Interviewer: The target is NAD(P) transhydrogenase subunit beta: MLIKIDETLAKQVCDELHIDETDEELATVTALLNGSQAIIDDSIELAIYPDIVDNPLYTRAIITLCQSLYYDRNLATGQPKAVILMVDHLNSICLAKEADTDGSK

The starting minibinder is: NRILQMLRRRAKGNPRHQALVDKLEAALNEPDDEKKIDKLEDLVDEFQAAVDREKSFRGILFAGKLRVRSEELIRTIRKKLQ

Predicted structure:
């Protein structure tokens, strides 16, 4: 089940960035969260293990990428290595679940 | 193979990414499990080099996905051989 990007999550991002929760900032952060979710969803093995969205690292990856993009839309100062590590770990979990379901003897 | 088809769809329009998927497919077609592991271990290094060469974040994540897939395949085949 995919996490729905909502105002609560946008407010959390604003709080973590220490920015005001104006309508303009909430709209900006919401758009970045939706874009970040699309990138993360495309990058993980979601079809294999859809329940990976319940892992706290899934939401954290989306938030972290959003925060990186807030200050740097093109990631020009560097790629967010924490997101890369989180995605790699999430994929390892997904693929381990594939092996478990195929491992019946 | 459904996973290879999904990877090819995501590599559509990117010849470098399609070449990476071709390499994974070639390793998976190896019928001898010990030789397949050797090929996959070489691919782990090659996919990491591809990660290092990628200029876009999406490209980094795609190449990383191929590396993680190769690592998990090695573990699965090694379990089978025990």
């Amino acid at each position: 089940m995919l996490i729905k990007i909502d105002e609560t999550l946008a407010k959390q991002v604003c709080d973590e960035l220490h920015i005001d929760e104006t309508d303009e900032e909430l709209a900006t952060v919401t758009a970045l969260l939706n874009g970040s979710q699309a990138i993360i969803d495309d990058s993980i093995e979601l079809a294999i293990y859809p329940d990976i969205v319940d892992n706290p690292l899934y939401t954290r990856a989306i938030i972290t990428l959003c925060q990186s993009l807030y200050y740097d839309r093109n990631l020009a100062t560097g790629q967010p290595k924490a997101v890369i590590l989180m995605v790699d770990h999430l994929n390892s979990i997904c693929l381990a679940k594939e092996a478990d379901t195929d491992g019946s003897k | 193979n459904r996973i290879l088809q999904m990877l090819r769809r995501r590599a559509k329009g990117n010849p470098r990414h399609q070449a990476l998927v071709d390499k994974l497919e070639a390793a998976l077609n190896e019928p001898d499990d010990e030789k397949k592991i050797d090929k996959l271990e070489d691919l782990v290094d090659e996919f990491q080099a591809a990660v290092d060469r990628e200029k876009s974040f999406r490209g980094i994540l795609f190449a990383g996905k191929l590396r993680v897939r190769s690592e998990e395949l090695i573990r699965t085949i090694r379990k089978k051989l025990q």

Designer: All structures and binding effects here are computed, and would need confirming by experiment.

Interviewer: The first trial combines p.Ile3Phe, p.Phe57His, p.Arg58Trp and p.Lys65Tyr in the binder. What happens?

Designer: It scores below the starting design, our baseline. Originally, Ile3 meets target Ile48, Phe57 covers a hydrophobic patch around target Ile39 and Pro80, and Lys65 hydrogen-bonds to the backbone of target Asp42. The variant cannot be placed reliably, and no single swap can be blamed.

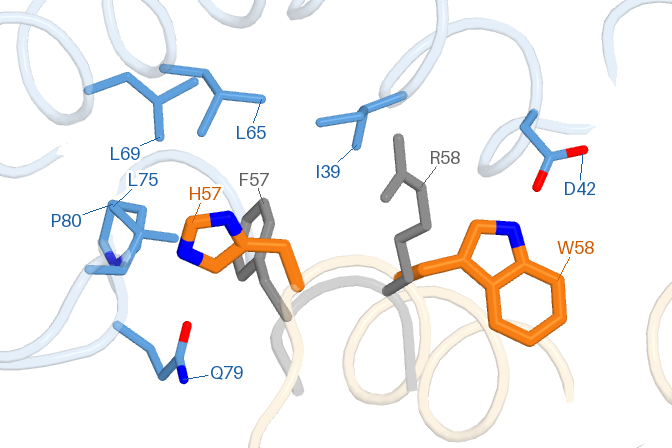
Swaps p.Phe57His and p.Arg58Trp are overlaid on the earlier pose near target Ile39, Asp42 and Pro80, with old side chains gray, new ones orange and target residues blue. Here and below, any dashes link polar atoms that lie close in one sampled model; some don't hold up in repeat predictions, and the text doesn't count them.

Interviewer: What about p.Ile60Gln, in helix 4?

Designer: Predicted affinity is about the same, so the baseline stays. Both side chains rest against target Gln79 and Ile84, suggesting that this spot tolerates a polar group.

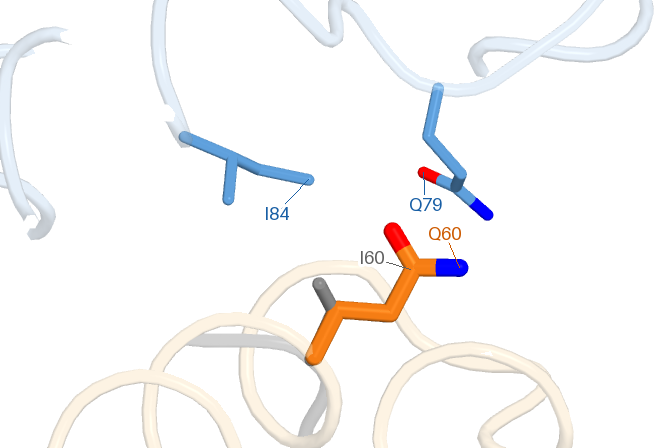
Swap p.Ile60Gln sits beside target Gln79 and Ile84.

Interviewer: And p.Arg10Met, in helix 1?

Designer: That is expected to hurt. Arginine forms a salt bridge with target Asp42 and a hydrogen bond to its backbone. Methionine's side chain can do neither, a plausible cause, though its placement is uncertain.

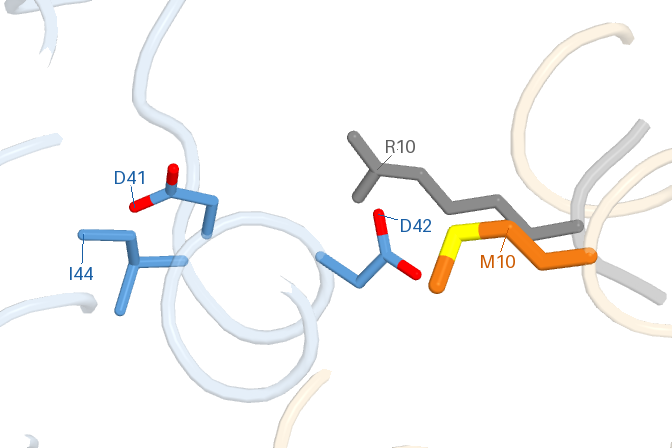
Swap p.Arg10Met appears with target Asp41, Asp42 and Ile44.

Interviewer: How do p.Phe57Met, p.Arg58Ile, p.Gly64His and p.Arg69Lys fare together?

Designer: They score far below the baseline. These helix 4 swaps remove the ring from the hydrophobic patch, add bulk near target Asp88 and alter the salt-bridge partner of target Glu45 and Glu98. Without a dependable model of the complex, the cause stays open.

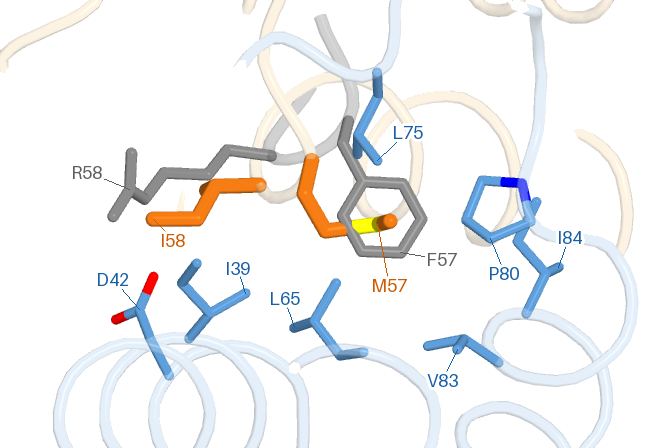
Swaps p.Phe57Met and p.Arg58Ile lie near target Ile39, Asp42 and Pro80.

Interviewer: What does p.Ile60Leu do?

Designer: It is predicted to diminish binding. Isoleucine lies against target Gln79 and Ile84, while leucine's position is unresolved. Since glutamine is tolerated, hydrophobicity alone cannot explain this.

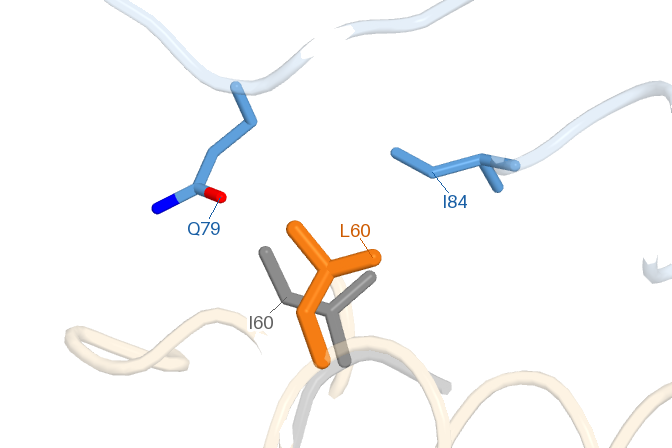
Swap p.Ile60Leu is drawn with target Gln79 and Ile84.

Interviewer: Suppose p.Ile3Met, p.Leu61Val, p.Gly64Ala and p.Arg69Lys come together?

Designer: Predicted affinity is much lower, and no trustworthy arrangement emerges. Binder Leu61 nestles among target Ser43, Ile84 and Val87. The shorter valine might not reach them, but the other swaps could matter as much.

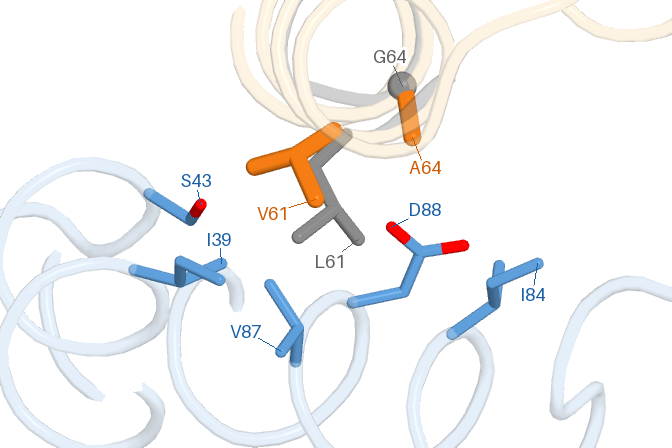
Swaps p.Leu61Val and p.Gly64Ala are overlaid on the earlier pose near target Ser43, Ile84, Val87 and Asp88.

Interviewer: And p.Arg58His alone?

Designer: It scores far below the baseline. Arg58 only grazes target Ile39, and the variant has no reliable placement, so the contacts don't explain the drop. Losing positive charge near target Asp42 may contribute.

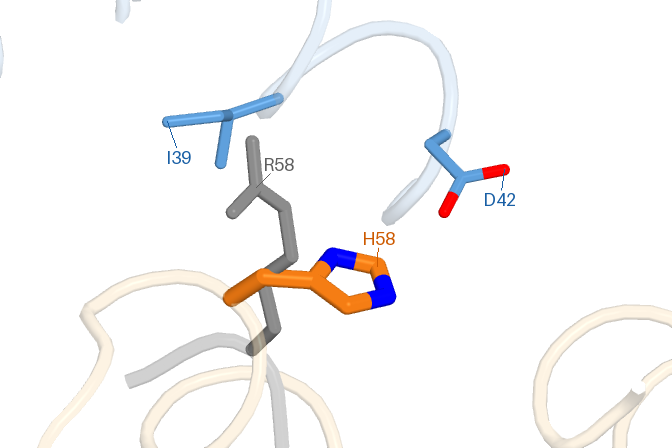
Swap p.Arg58His sits near target Ile39 and Asp42.

Interviewer: What about p.Lys55Gln, in a binder loop?

Designer: Predicted binding is essentially unchanged. Lysine brushes target Gln79, and glutamine gains a backbone hydrogen bond there without evident benefit. The swap is not kept.

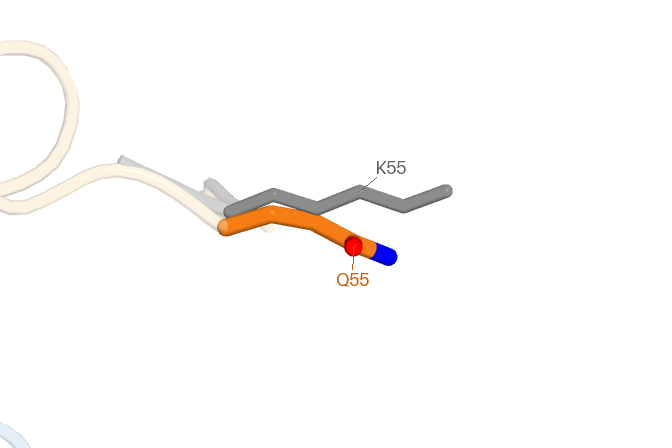
Swap p.Lys55Gln has no target residue close enough to draw.

Interviewer: How does p.Arg69Ser compare?

Designer: It is expected to hurt badly. Arg69 pairs with target Glu45 and Glu98 and leans on target Leu95. Serine is short, uncharged and a poor helix former, any of which might matter, but its contacts are unknown.

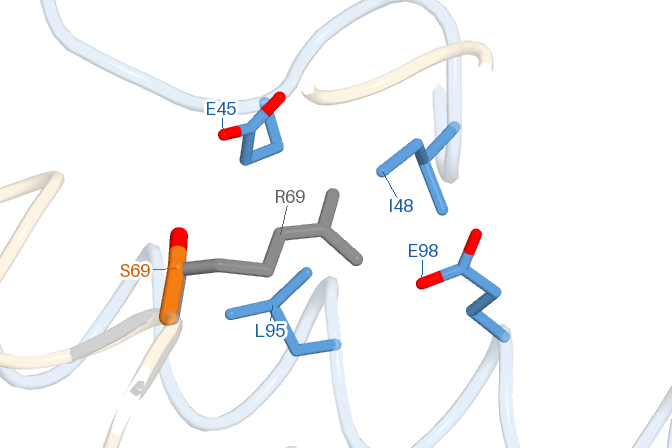
Swap p.Arg69Ser is overlaid on the earlier pose beside target Glu45, Leu95 and Glu98.

Interviewer: What comes of p.Phe57Ile?

Designer: Predicted affinity is much higher, and this becomes the baseline. Phenylalanine touches target Ile39, Leu65, Leu75, Gln79, Pro80, Val83 and Ile84. Isoleucine concentrates on Ile39, Leu65 and Pro80, while binder Val51 gains a backbone hydrogen bond to target Gln79. The compact side chain may let the neighboring backbone settle closer.

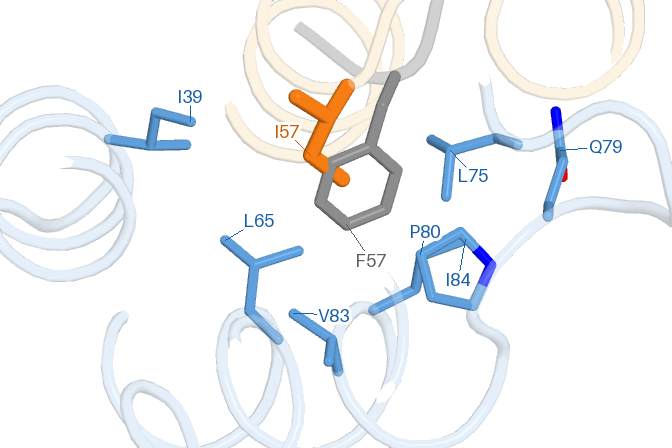
Swap p.Phe57Ile faces target Ile39, Leu65, Gln79 and Pro80.

Interviewer: And p.Arg69Ala on that baseline?

Designer: It is predicted to boost binding and is carried forward. Alanine gives up the salt bridges and scarcely reaches target Leu95, but binder Arg2 and Ile3 gain packing against target Glu98. So arginine is dispensable here. Alanine favors helices more than serine does, which may explain their different outcomes, although the baselines also differ.

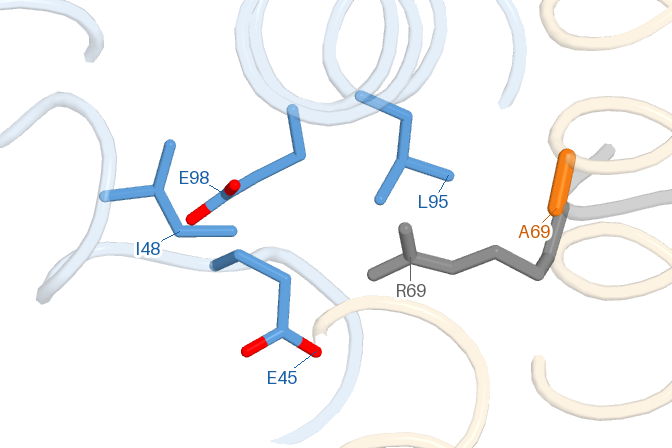
Swap p.Arg69Ala appears with target Glu45, Leu95 and Glu98.

Interviewer: What about a trial with p.Arg2Lys, p.Ile57Lys, p.Leu61Ala and p.Leu73Met?

Designer: It scores far below the baseline, with no credible bound structure. Lys57 would bring charge into the hydrophobic patch, and Ala61 would offer less to target Ile84 and Val87. Both are plausible costs, though neither is isolated.

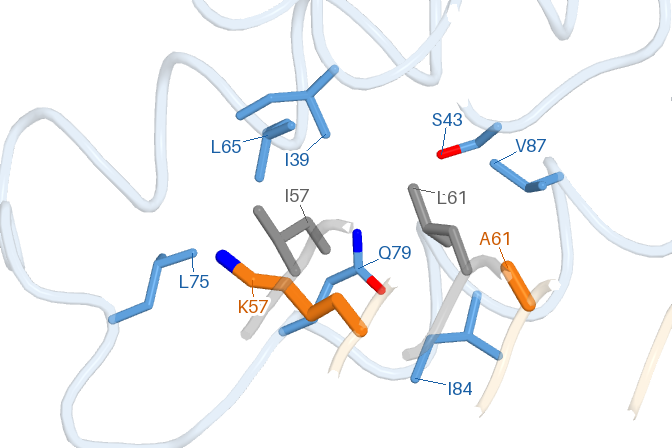
Swaps p.Ile57Lys and p.Leu61Ala lie near target Ile39, Leu65, Ile84 and Val87.

Interviewer: How does p.Lys65Gln fare?

Designer: Predicted affinity is sharply lower. Lysine forms a salt bridge with target Glu45, hydrogen-bonds to the backbone of target Ser43 and touches target Asn91. Glutamine offers only a hydrogen bond to Glu45, and helix 1 loses some contacts too. Both charge and reach seem to matter.

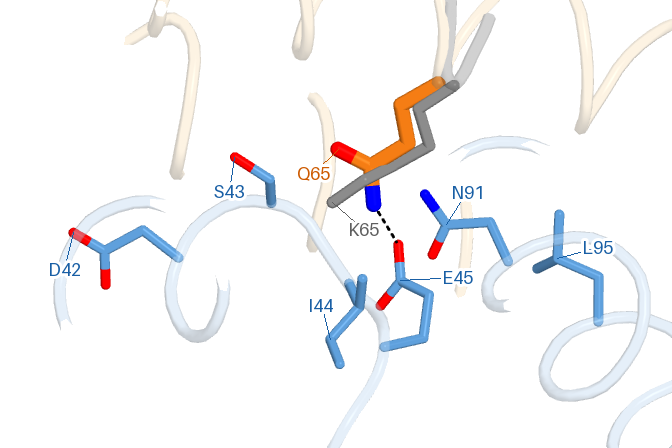
Swap p.Lys65Gln sits among target Ser43, Glu45 and Asn91.

Interviewer: Take p.Gln5Arg, p.Met6Ile, p.Ile60Gln and p.Glu72His together. What follows?

Designer: The set is expected to help and becomes the baseline. Position 5 makes no lasting contact either way. Ile6 keeps target Ile48 but releases Glu45 and Leu95, and Gln60 retains target Gln79 and Ile84. His72 stays on target Leu95 without glutamate's hydrogen bond to target Ser92. Elsewhere, binder Ile3 gains target Leu95, and binder Asp52 adds a backbone hydrogen bond to target Gln79, while backbone bonds to target Asp102 disappear. No individual swap can take the credit.

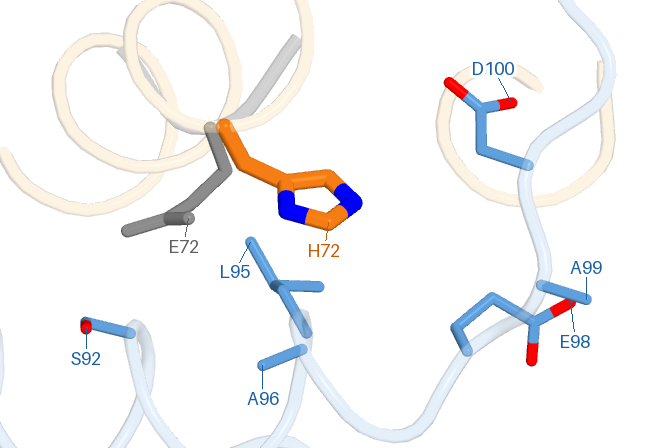
Swap p.Glu72His is drawn with target Ser92, Leu95 and Ala96.

Interviewer: What if p.Ile57Phe restores the ring?

Designer: That scores below the baseline. Phenylalanine again spreads across the patch, but binder Val51 and Asp52 lose their backbone hydrogen bonds to target Gln79. This supports the idea that the ring's bulk holds that backbone away.

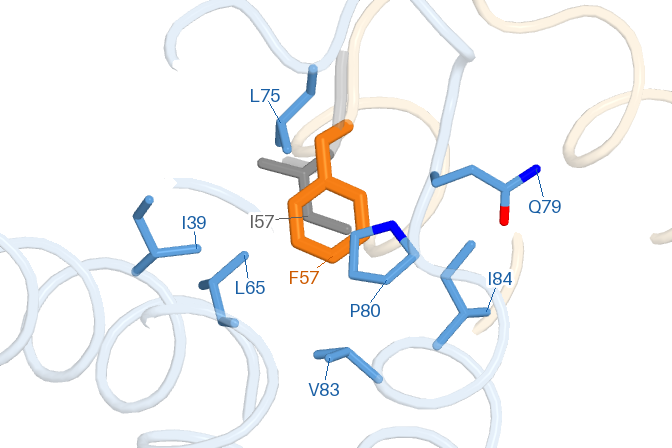
Swap p.Ile57Phe faces target Ile39, Gln79, Pro80 and Ile84.

Interviewer: And p.Lys55Met?

Designer: It scores about level, so lysine stays. Neither side chain engages the target consistently, and small contact shifts elsewhere have little apparent effect.

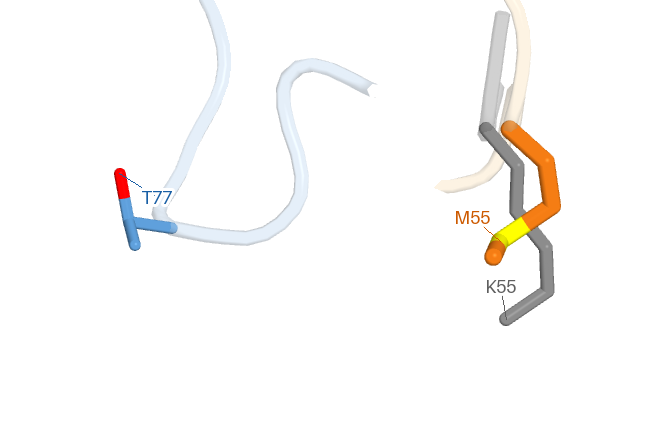
Swap p.Lys55Met appears near target Thr77.

Interviewer: How about p.Ile3Val, p.Ile6Leu, p.Ile57Leu and p.Gln60Phe?

Designer: Together they are predicted to diminish binding greatly. Leu57 and Phe60 touch more of the hydrophobic patch, but Val3 loses target Glu98 and Leu6 loses target Ile48. The binder shifts, and its Val51 and Asp52 lose their bonds to target Gln79. Shape may matter more than added hydrophobic surface, though the swaps cannot be separated.

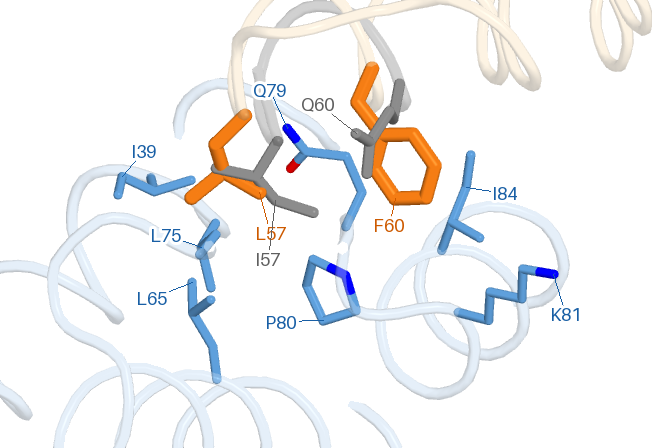
Swaps p.Ile57Leu and p.Gln60Phe lie beside target Ile39, Gln79, Pro80 and Ile84.

Interviewer: What does p.Val51Thr do in helix 3?

Designer: Predicted affinity holds steady, and valine remains. Similarly shaped threonine preserves the packing against target Ile84 and the backbone hydrogen bond to target Gln79, which probably explains the tolerance.

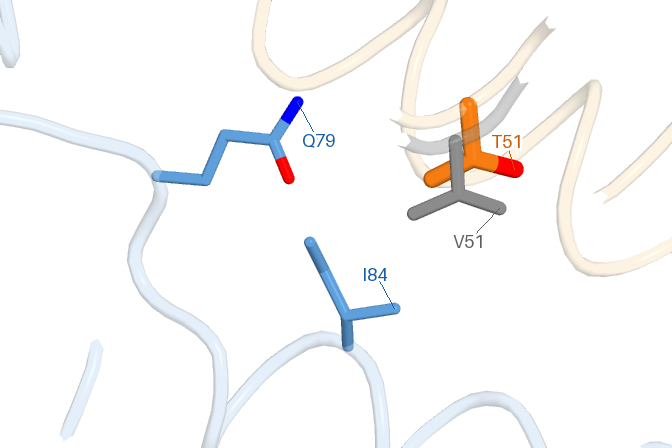
Swap p.Val51Thr sits by target Gln79 and Ile84.

Interviewer: And p.Ala69Trp?

Designer: It is expected to hurt. Where alanine hardly makes contact, tryptophan reaches target Glu45, Ile48, Asn91 and Leu95. However, binder Lys65 loses packing against target Glu45, binder Gln60 leaves target Ile84, and binder Asp52 loses its bond to target Gln79. The large ring may fit at the expense of other contacts.

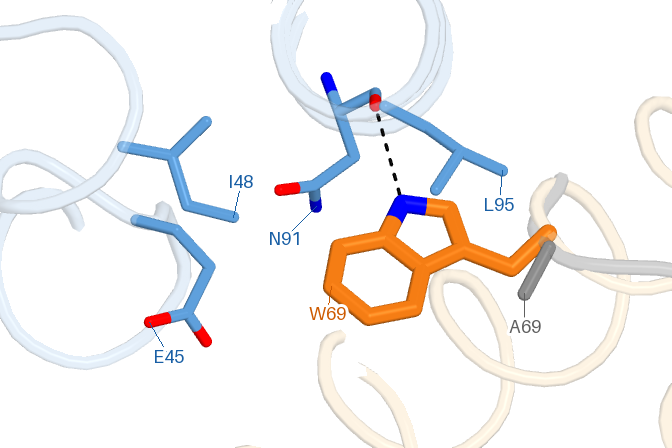
Swap p.Ala69Trp appears among target Glu45, Ile48, Asn91 and Leu95.

Interviewer: Which design ranks highest overall?

Designer: The one carrying p.Gln5Arg, p.Met6Ile, p.Phe57Ile, p.Ile60Gln, p.Arg69Ala and p.Glu72His. It scores far above the start, with a confidently modelled interface: NRILRILRRRAKGNPRHQALVDKLEAALNEPDDEKKIDKLEDLVDEFQAAVDREKSIRGQLFAGKLRVASEHLIRTIRKKLQ

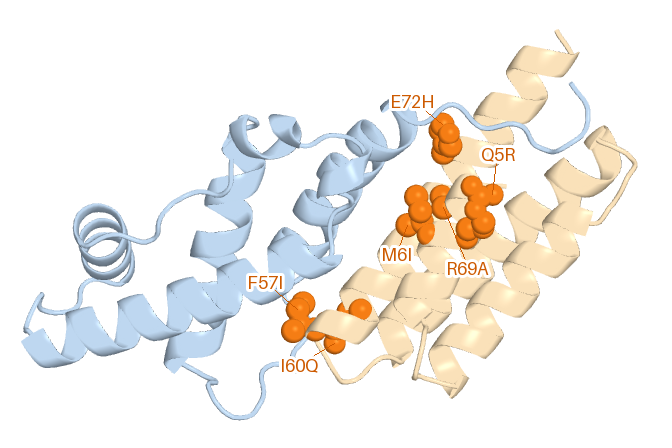
The whole complex shows the target in pale blue and the binder in pale orange, with side chains that differ from the start as orange spheres.

Interviewer: So what does this target want from a binder?

Designer: The predictions favor well-fitted hydrophobic side chains flanked by positive charges. On binder helix 4, compact Ile57 meets target Ile39 and Pro80, Leu61 meets target Ile84 and Val87, and Val68 and His72 follow the target helix from Asp88 to Leu95. Binder Ile3 and Ile6 add packing on target Leu95 and Ile48, while binder Val51 and Asp52 make backbone hydrogen bonds to target Gln79.

For charge, the binder's Lys65 and Arg10 pair with target Glu45, its Arg58 with target Asp42, its Arg67 with target Asp88 and its Arg2 with target Glu98. Binder position 69 does best with small, helix-friendly alanine, position 55 is tolerant, and position 60 accepts isoleucine or glutamine.

The predictions argue against removing the binder's charge at 10, 58 or 65, and against phenylalanine at 57, leucine at 60, and serine or tryptophan at 69. A side chain that touches more of the target can still lower predicted affinity, so judge each swap by the whole interface.